User: The target is a virginiamycin B lyase family protein from Actinomycetes, possibly a single domain of it: MADSAAEPYALTTGPDGALWFTLVHSGRIGRFVPGREPTSHRLAPDSGPTVITPGPDGALWFTEHKADRIGRITTDGVIDEFDLPTPGCGPFGIAAGPDGALWTALEIGALARVTPADSTT

The starting binder is a nanobody: QVQLQESGGGLVQAGGSLRLSCAASGNTLSIDYTGWYRQAPGKEREFVASISKNGIEEYADSVKGRFTISRDNAKNTVYLQMNSLKPEDTAVYYCAVAVYDERRRRPYYPYWGQGTQVTVSS

A model of the two together, with the target as the first chain:
């Protein structure tokens, strides 16, 4: 009984205490607080957002598998999107690393490292 | 037109370090990312590491934790610091750059350097 057009793929708890999730087919990042209507934020076309995680900078970081991008959304809904260098790299998993950067696993057998130094101002 | 000059290769013992340099000249403002590739005798050319104009770094699984890519924009030069070298790192190392126009995701063929030999002896 799943609605595949709006099906959530991954979710996490954000630093604001809400649930944040990816809507892979519609290209959106959703936010849910129990007892309230969910909201969502549109990404650039053909994004295919997959994994989402809290970052060390207090924002949510996510992969856009279809578009070969890394995305960042603040708890206020401000989105930044960054192209990865290698076309077709297939970013999938993302996590904060012990070095204070975000690390993403790429289907081409590589890791990408993203430092969140200037992403908030 | 972009021209690339690699340097820094050589012979080193296992466990040693080398730093490769890739200096770019010509129309360098159009460079979107710079990467290092390597080819050992009898093998296909393989990806090593790359860095985008936004500073996003990529590393092949075989070199993660040992190699570090960095860039000096004032010199239009990208560096590959290679630590804890192993005999299997022996290869010709090539620098390559990709140039995109404003039409996103249009493939450009990369410009390649001539290559620099790295030999790691046991």
């Amino acid at each position: 009984m799943a609605d595949s057009a709006a099906e959530p793929y991954a979710l996490t708890t954000g630093p604001d205490g809400a649930l944040w999730f990816t809507l892979v087919h519609s290209g959106r990042i959703g936010r849910f607080v129990p007892g309230r209507e969910p909201t969502s934020h549109r990404l650039a076309p053909d994004s295919g957002p997959t994994v989402i995680t809290p970052g060390p900078d207090g924002a949510l970081w996510f992969t856009e598998h279809k578009a070969d991008r890394i995305g960042r959304i603040t708890t206020d809904g401000v989105i930044d999107e960054f192209d990865l260098p290698t076309p077709g790299c297939g970013p999938f998993g993302i996590a904060a690393g012990p070095d204070g950067a975000l690390w993403t696993a790429l289907e081409i057998g590589a890791l990408a490292r993203v430092t969140p130094a200037d992403s908030t101002t | 037109q972009v021209q690339l000059q690699e340097s820094g290769g050589g012979l080193v013992q296992a466990g040693g370090s080398l730093r490769l340099s890739c200096a770019a000249s010509g129309n360098t403002l159009s460079i979107d990312y710079t990467g290092w590739y390597r080819q050992a005798p009898g093998k296909e050319r393989e990806f090593v590491a790359s860095i985008s104009k936004n500073g996003i770094e990529e590393y092949a699984d075989s070199v993660k934790g040992r190699f570090t890519i960095s860039r000096d924009n004032a010199k239009n030069t990208v560096y590959l610091q290679m630590n804890s070298l192993k005999p299997e790192d022996t290869a010709v190392y090539y620098c390559a750059v990709a140039v995109y126009d404003e039409r996103r995701r249009r493939p450009y063929y990369p410009y390649w350097g001539q290559g620099t030999q790295v030999t790691v002896s046991s």

Which site are we looking at?

Expert: The site includes the target's strand residues Phe82 to Leu84, Trp103, Leu106 and Gly109 to Val114, with loop residues Pro85, Thr86, Pro87 and Cys89. The starting nanobody has no reliable placement on the target. All structures and binding outcomes here come from computation, not measurement. Numbering runs sequentially along each chain rather than by an antibody scheme.

User: What happens if the binder changes Glu57 to Tyr in CDR2 and Arg104 to Tyr in CDR3?

Expert: The pair is predicted to weaken binding. Both charged side chains become aromatic, but neither design has a dependable pose, so contacts cannot explain the loss.

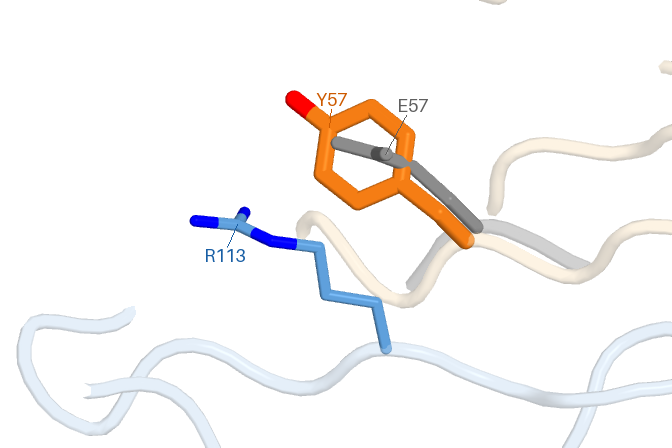
Binder Glu57 to Tyr is shown near target Arg113, with the old side chain gray, the new one orange and target residues blue. In every panel, a dashed line is a polar contact in that particular model; the text counts only contacts that most of the models share.

User: What about Pro107 to Val in CDR3?

Expert: Computed binding goes down from the start. Valine frees the backbone from proline's ring, but the binder's position is uncertain with either residue.

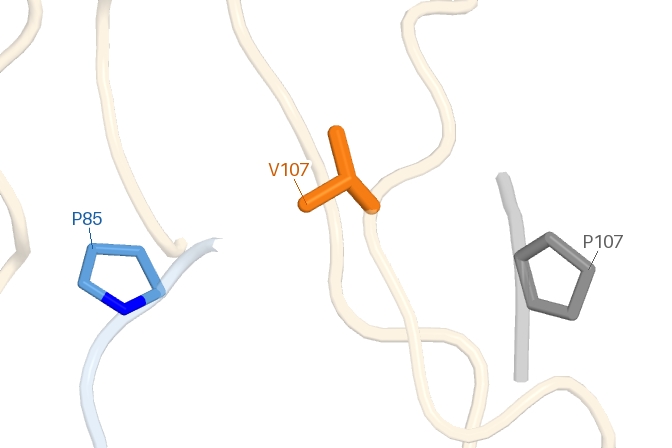
Binder Pro107 to Val appears near target Pro85, with the old binder laid onto the new pose.

User: And Gly55 to Val with Arg105 to Lys?

Expert: The predicted effect is negative. CDR2 loses a flexible glycine while CDR3 keeps its positive charge, and no trustworthy interface emerges to interpret.

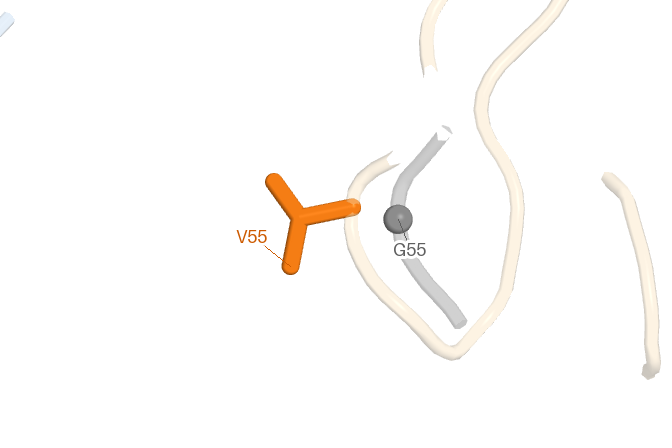
Binder Gly55 to Val has no target residue close enough to draw.

User: How do Ser50 to Lys and Ile56 to Leu fare?

Expert: Together they are predicted to impair binding. They add a long, charged side chain to CDR2 and reshape a hydrophobic one, with the docking still unresolved.

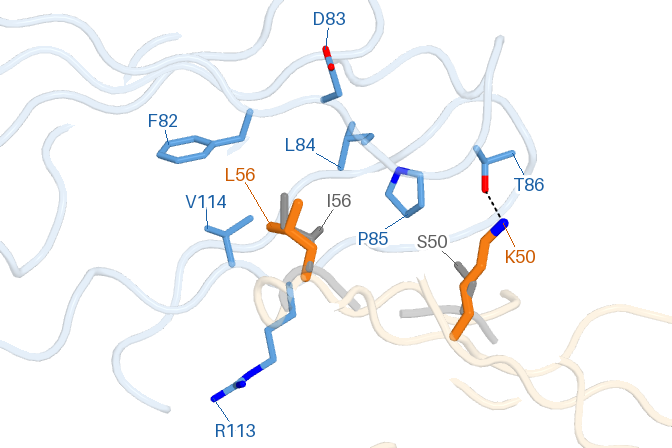
Binder Ser50 to Lys and Ile56 to Leu appear with target Phe82 through Thr86, Arg113 and Val114.

User: Suppose we change Tyr59 to Phe and Arg104 to Lys?

Expert: Computed binding falls. Both substitutions are conservative, keeping a ring in CDR2 and a charge in CDR3, and without a settled pose the cause is unclear.

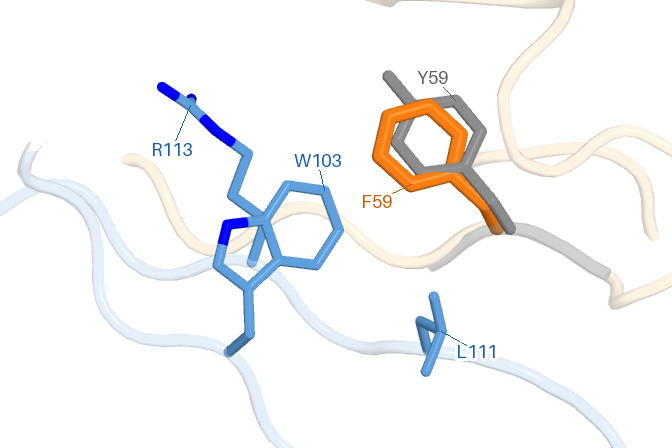
Binder Tyr59 to Phe is shown with target Trp103, Leu111 and Arg113.

User: What does Glu57 to Ser do alone?

Expert: It is predicted to weaken binding. A small, neutral side chain replaces the CDR2 acid, with no reliable contacts to compare.

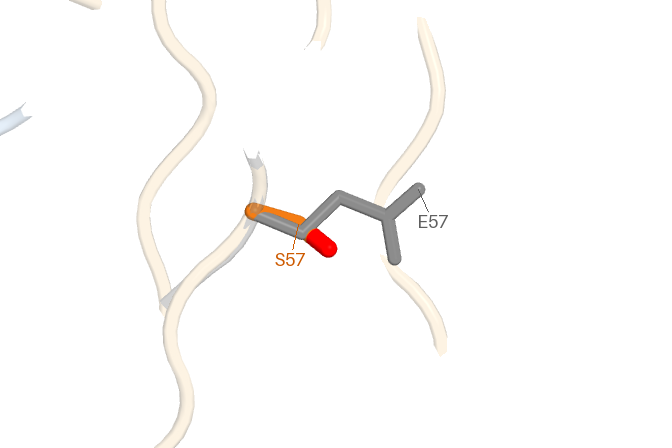
Binder Glu57 to Ser is shown with the old binder laid onto the new pose and no target residue nearby.

User: And Tyr100 to Val with Arg105 to Phe?

Expert: This design has a negative predicted effect. CDR3 loses a ring at one position and gains one at another, while its placement remains uncertain.

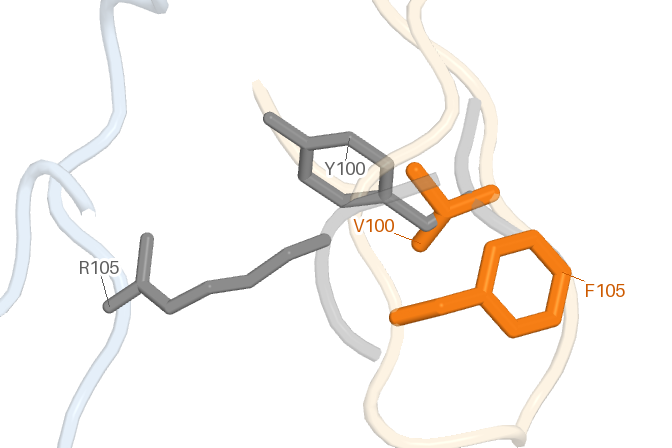
Binder Tyr100 to Val and Arg105 to Phe appear without target neighbors, the old binder overlaid on the new pose.

User: What about Ser50 to Gly and Ile56 to Tyr?

Expert: Computed binding goes down, so the start remains the best design so far. CDR2 sheds a small side chain and gains a bulky ring, without yielding a credible pose.

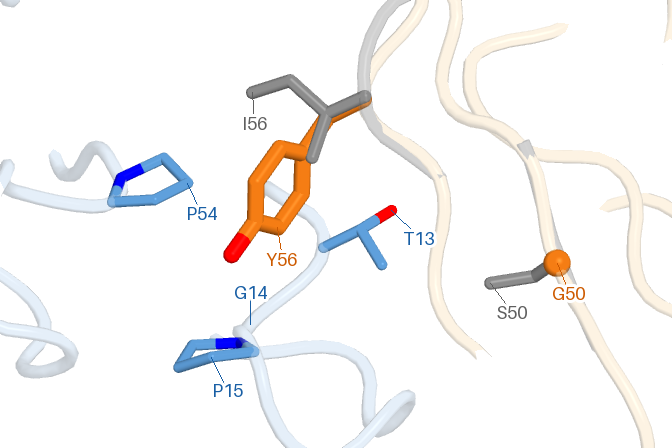
Binder Ser50 to Gly and Ile56 to Tyr appear near target Thr13, Gly14, Pro15 and Pro54, the old binder overlaid on the new pose.

User: How does Ser52 to Glu fare in CDR2?

Expert: It is predicted to impair binding. Glutamate adds length and negative charge, but neither version docks clearly enough to show why that matters.

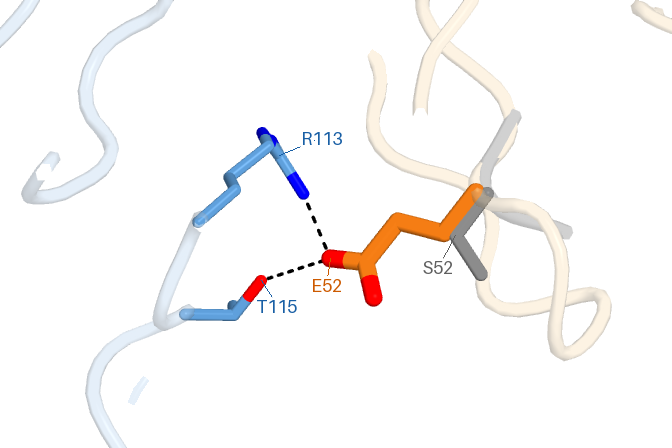
Binder Ser52 to Glu appears near target Arg113 and Thr115, the old binder overlaid on the new pose.

User: And Ser52 to Gly?

Expert: This substitution is predicted to strengthen binding and is carried forward. The binder now has a credible pose, although Gly52 makes no persistent target contact. Since glutamate does worse than serine and glycine does better, small size or backbone freedom may help CDR2 settle against the target.

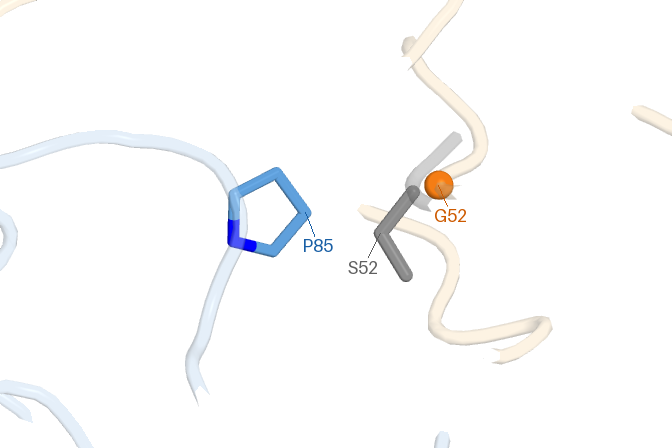
Binder Ser52 to Gly is shown near target Pro85.

User: On that design, what do Arg105 to Tyr and Arg106 to Gly do?

Expert: Computed binding stays about the same, and the pair is not kept. Neither CDR3 position steadily touches the target before or after, which may explain why losing these charges matters little.

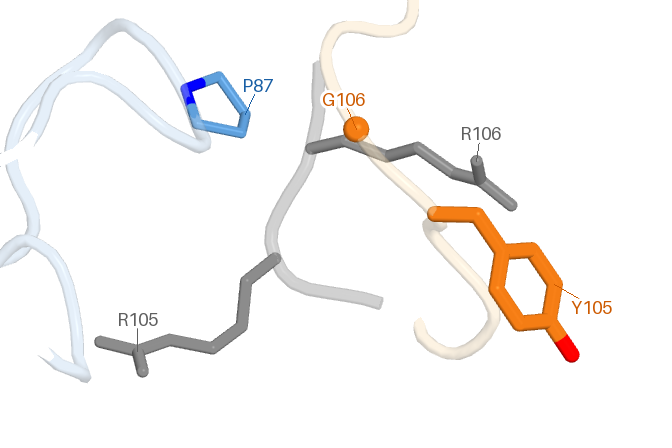
Binder Arg105 to Tyr and Arg106 to Gly appear near target Pro87, the old binder overlaid on the new pose.

User: What about Asp32 to Lys and Tyr33 to Thr in CDR1?

Expert: The predicted effect is positive, and both join the best design so far. Binder Asp32 has no lasting contact, whereas Lys32 just grazes target Asp83. Binder Tyr33 rests against target Pro85 and hydrogen-bonds to its backbone; Thr33 keeps only the packing in this design. A positive charge near the target's acid may help, as may a smaller residue beside its proline, but the effects cannot be separated.

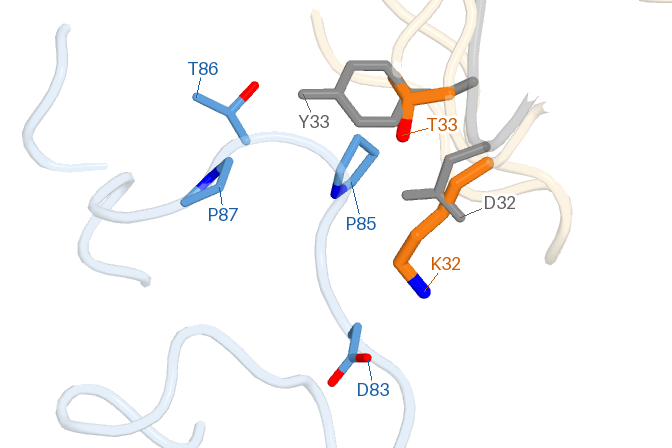
Binder Asp32 to Lys and Tyr33 to Thr appear with target Asp83, Pro85, Thr86 and Pro87.

User: What follows from Glu58 to Arg in CDR2?

Expert: Computed binding drops sharply, so glutamate stays. Binder Glu58 nestles against target Pro85, Thr86, Leu106 and Ala112, hydrogen-bonding to both the backbone and side chain of Thr86. With arginine, the pose is no longer reliable. A carboxylate accepts hydrogen bonds, whereas arginine is a larger, positively charged donor, so it probably fits neither the space nor the bonding partners.

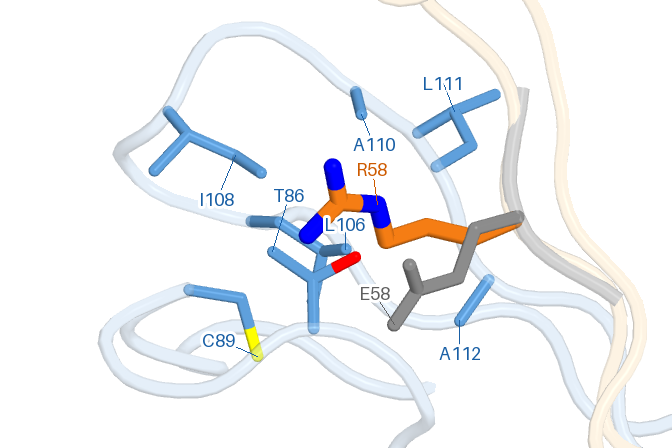
Binder Glu58 to Arg, laid onto the earlier pose, appears among target residues including Thr86, Cys89, Leu106 and Ala112.

User: And Ala98 to Gly with Pro107 to Val in CDR3?

Expert: They are predicted to improve binding, and both are kept. Binder position 98 has no stable target contact either way, and Val107 lies against target Pro87 as the proline does. Nearby, binder Tyr109 gains a hydrogen bond to the backbone of target Pro85, suggesting that a freer loop shifts. Valine alone lowers computed binding in the starting design, so any benefit appears to depend on other substitutions.

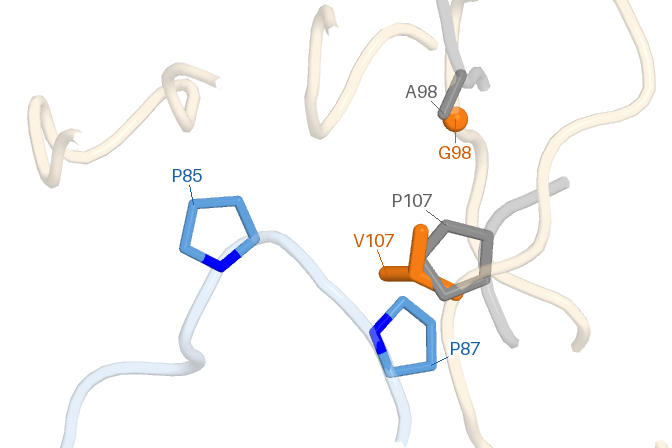
Binder Ala98 to Gly and Pro107 to Val appear with target Pro85 and Pro87.

User: What does binder Tyr109 to Phe do?

Expert: Computed binding goes up, making this the best design so far. Removing the hydroxyl loses the hydrogen bond to target Pro85, while the ring still packs against target Pro87. That bond perhaps fails to repay the cost of taking a hydroxyl out of water, whereas a nonpolar aromatic ring suits proline's surface.

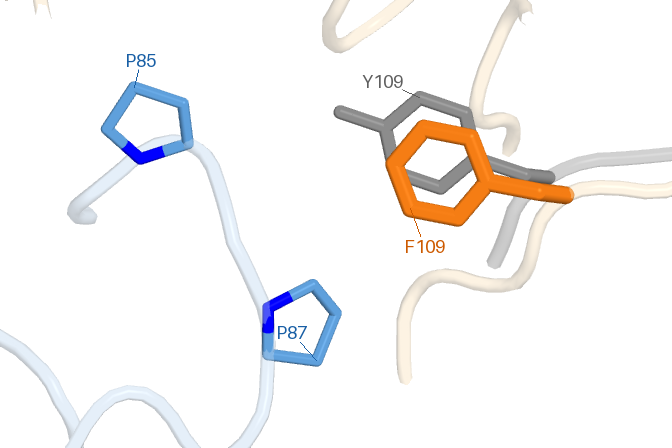
Binder Tyr109 to Phe is shown with target Pro85 and Pro87.

User: How about Tyr100 to Trp and Tyr108 to Thr?

Expert: The predicted effect is roughly neutral, and both tyrosines stay. One CDR3 side chain grows and the other shrinks, but neither position consistently engages the target in either design.

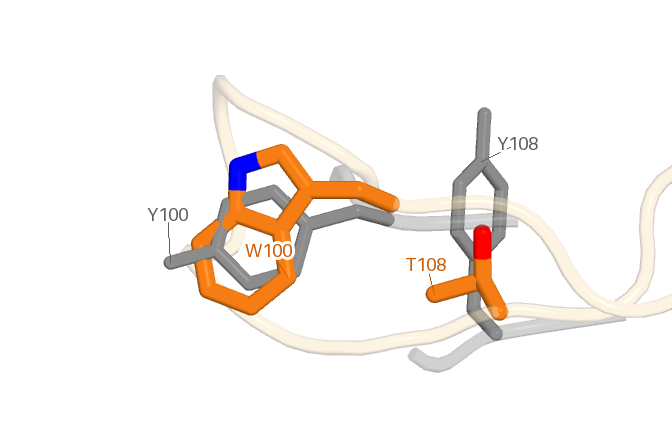
Binder Tyr100 to Trp and Tyr108 to Thr have no target residue close enough to draw.

User: And Thr33 to Ser with Ile56 to Gln?

Expert: This pair is predicted to weaken binding greatly and is dropped. In the best design so far, binder Thr33 packs against target Pro85 and now also hydrogen-bonds to its backbone, while binder Ile56 covers target Leu84, Pro85 and Val114. The variant cannot be placed with confidence. Polar glutamine plausibly suits that hydrophobic patch poorly, but losing threonine's methyl group could also contribute.

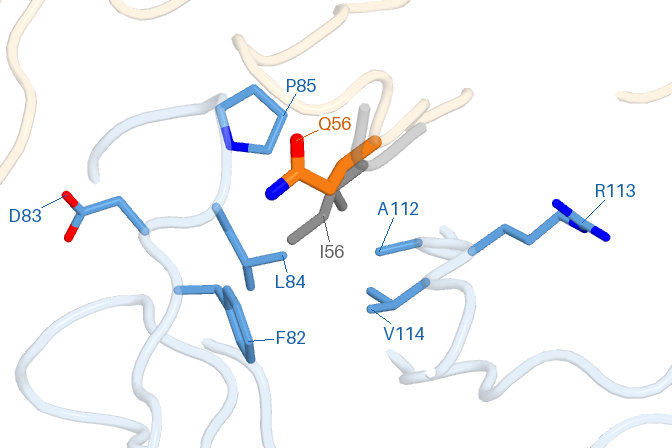
Binder Ile56 to Gln appears among target residues including Leu84, Pro85 and Val114.

User: What happens with Val107 to Pro?

Expert: It is predicted to impair binding, so valine stays. This reversal isolates binder position 107 and favors valine in this background, unlike in the start. Both residues touch target Pro87, so the contacts do not explain the difference; proline may restrict the shape the docked loop needs.

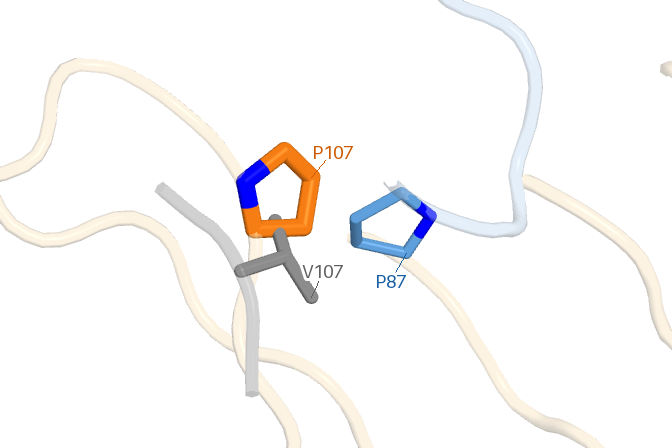
Binder Val107 to Pro is shown beside target Pro87.

User: Which design is best overall?

Expert: It combines Asp32 to Lys, Tyr33 to Thr, Ser52 to Gly, Ala98 to Gly, Pro107 to Val and Tyr109 to Phe. Its predicted binding is far better than the start's, and its interface is modelled with confidence.

Its sequence is: QVQLQESGGGLVQAGGSLRLSCAASGNTLSIKTTGWYRQAPGKEREFVASIGKNGIEEYADSVKGRFTISRDNAKNTVYLQMNSLKPEDTAVYYCAVGVYDERRRRVYFPYWGQGTQVTVSS

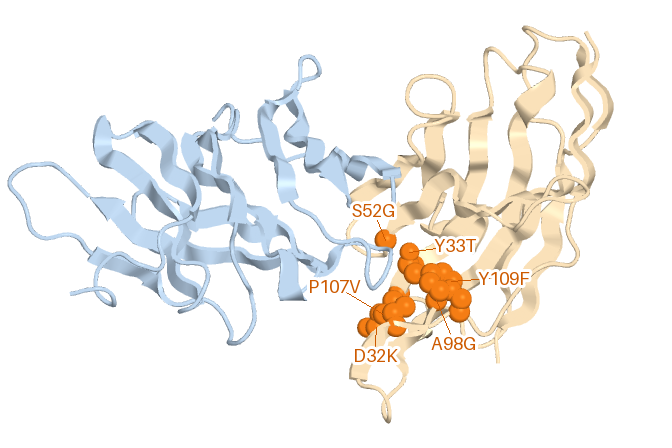
The whole final complex shows the target in pale blue and the binder in pale orange, with side chains that differ from the start as orange spheres.

User: What does this target want from a binder?

Expert: The predictions favor an interface centered on CDR2. Binder Glu57, Tyr59 and framework Asp61 form backbone hydrogen bonds with target Arg113, Leu111 and Gly109, respectively, and Glu57 adds a salt bridge to that arginine. Binder Glu58 and Ser50 hydrogen-bond to target Thr86, and binder Asn54 to the backbone of target Asp83.

Around these polar contacts, the predictions favor nonpolar packing: hydrophobic binder Ile56 on target Leu84, Pro85 and Val114, compact binder Thr33 on target Pro85, and binder Val107 and Phe109 on target Pro87. The binder's framework adds Phe47 against target Ala110 and Lys64 against target Leu111. Glycine is preferred at binder position 52, apparently for shape rather than contact.

The predictions argue most strongly against arginine at binder position 58, and against making position 56 polar while trimming Thr33. They also disfavor a hydroxyl on the binder's ring at 109, and show little gain from the substitutions at positions 100, 105, 106 and 108, which lack steady contact with the target.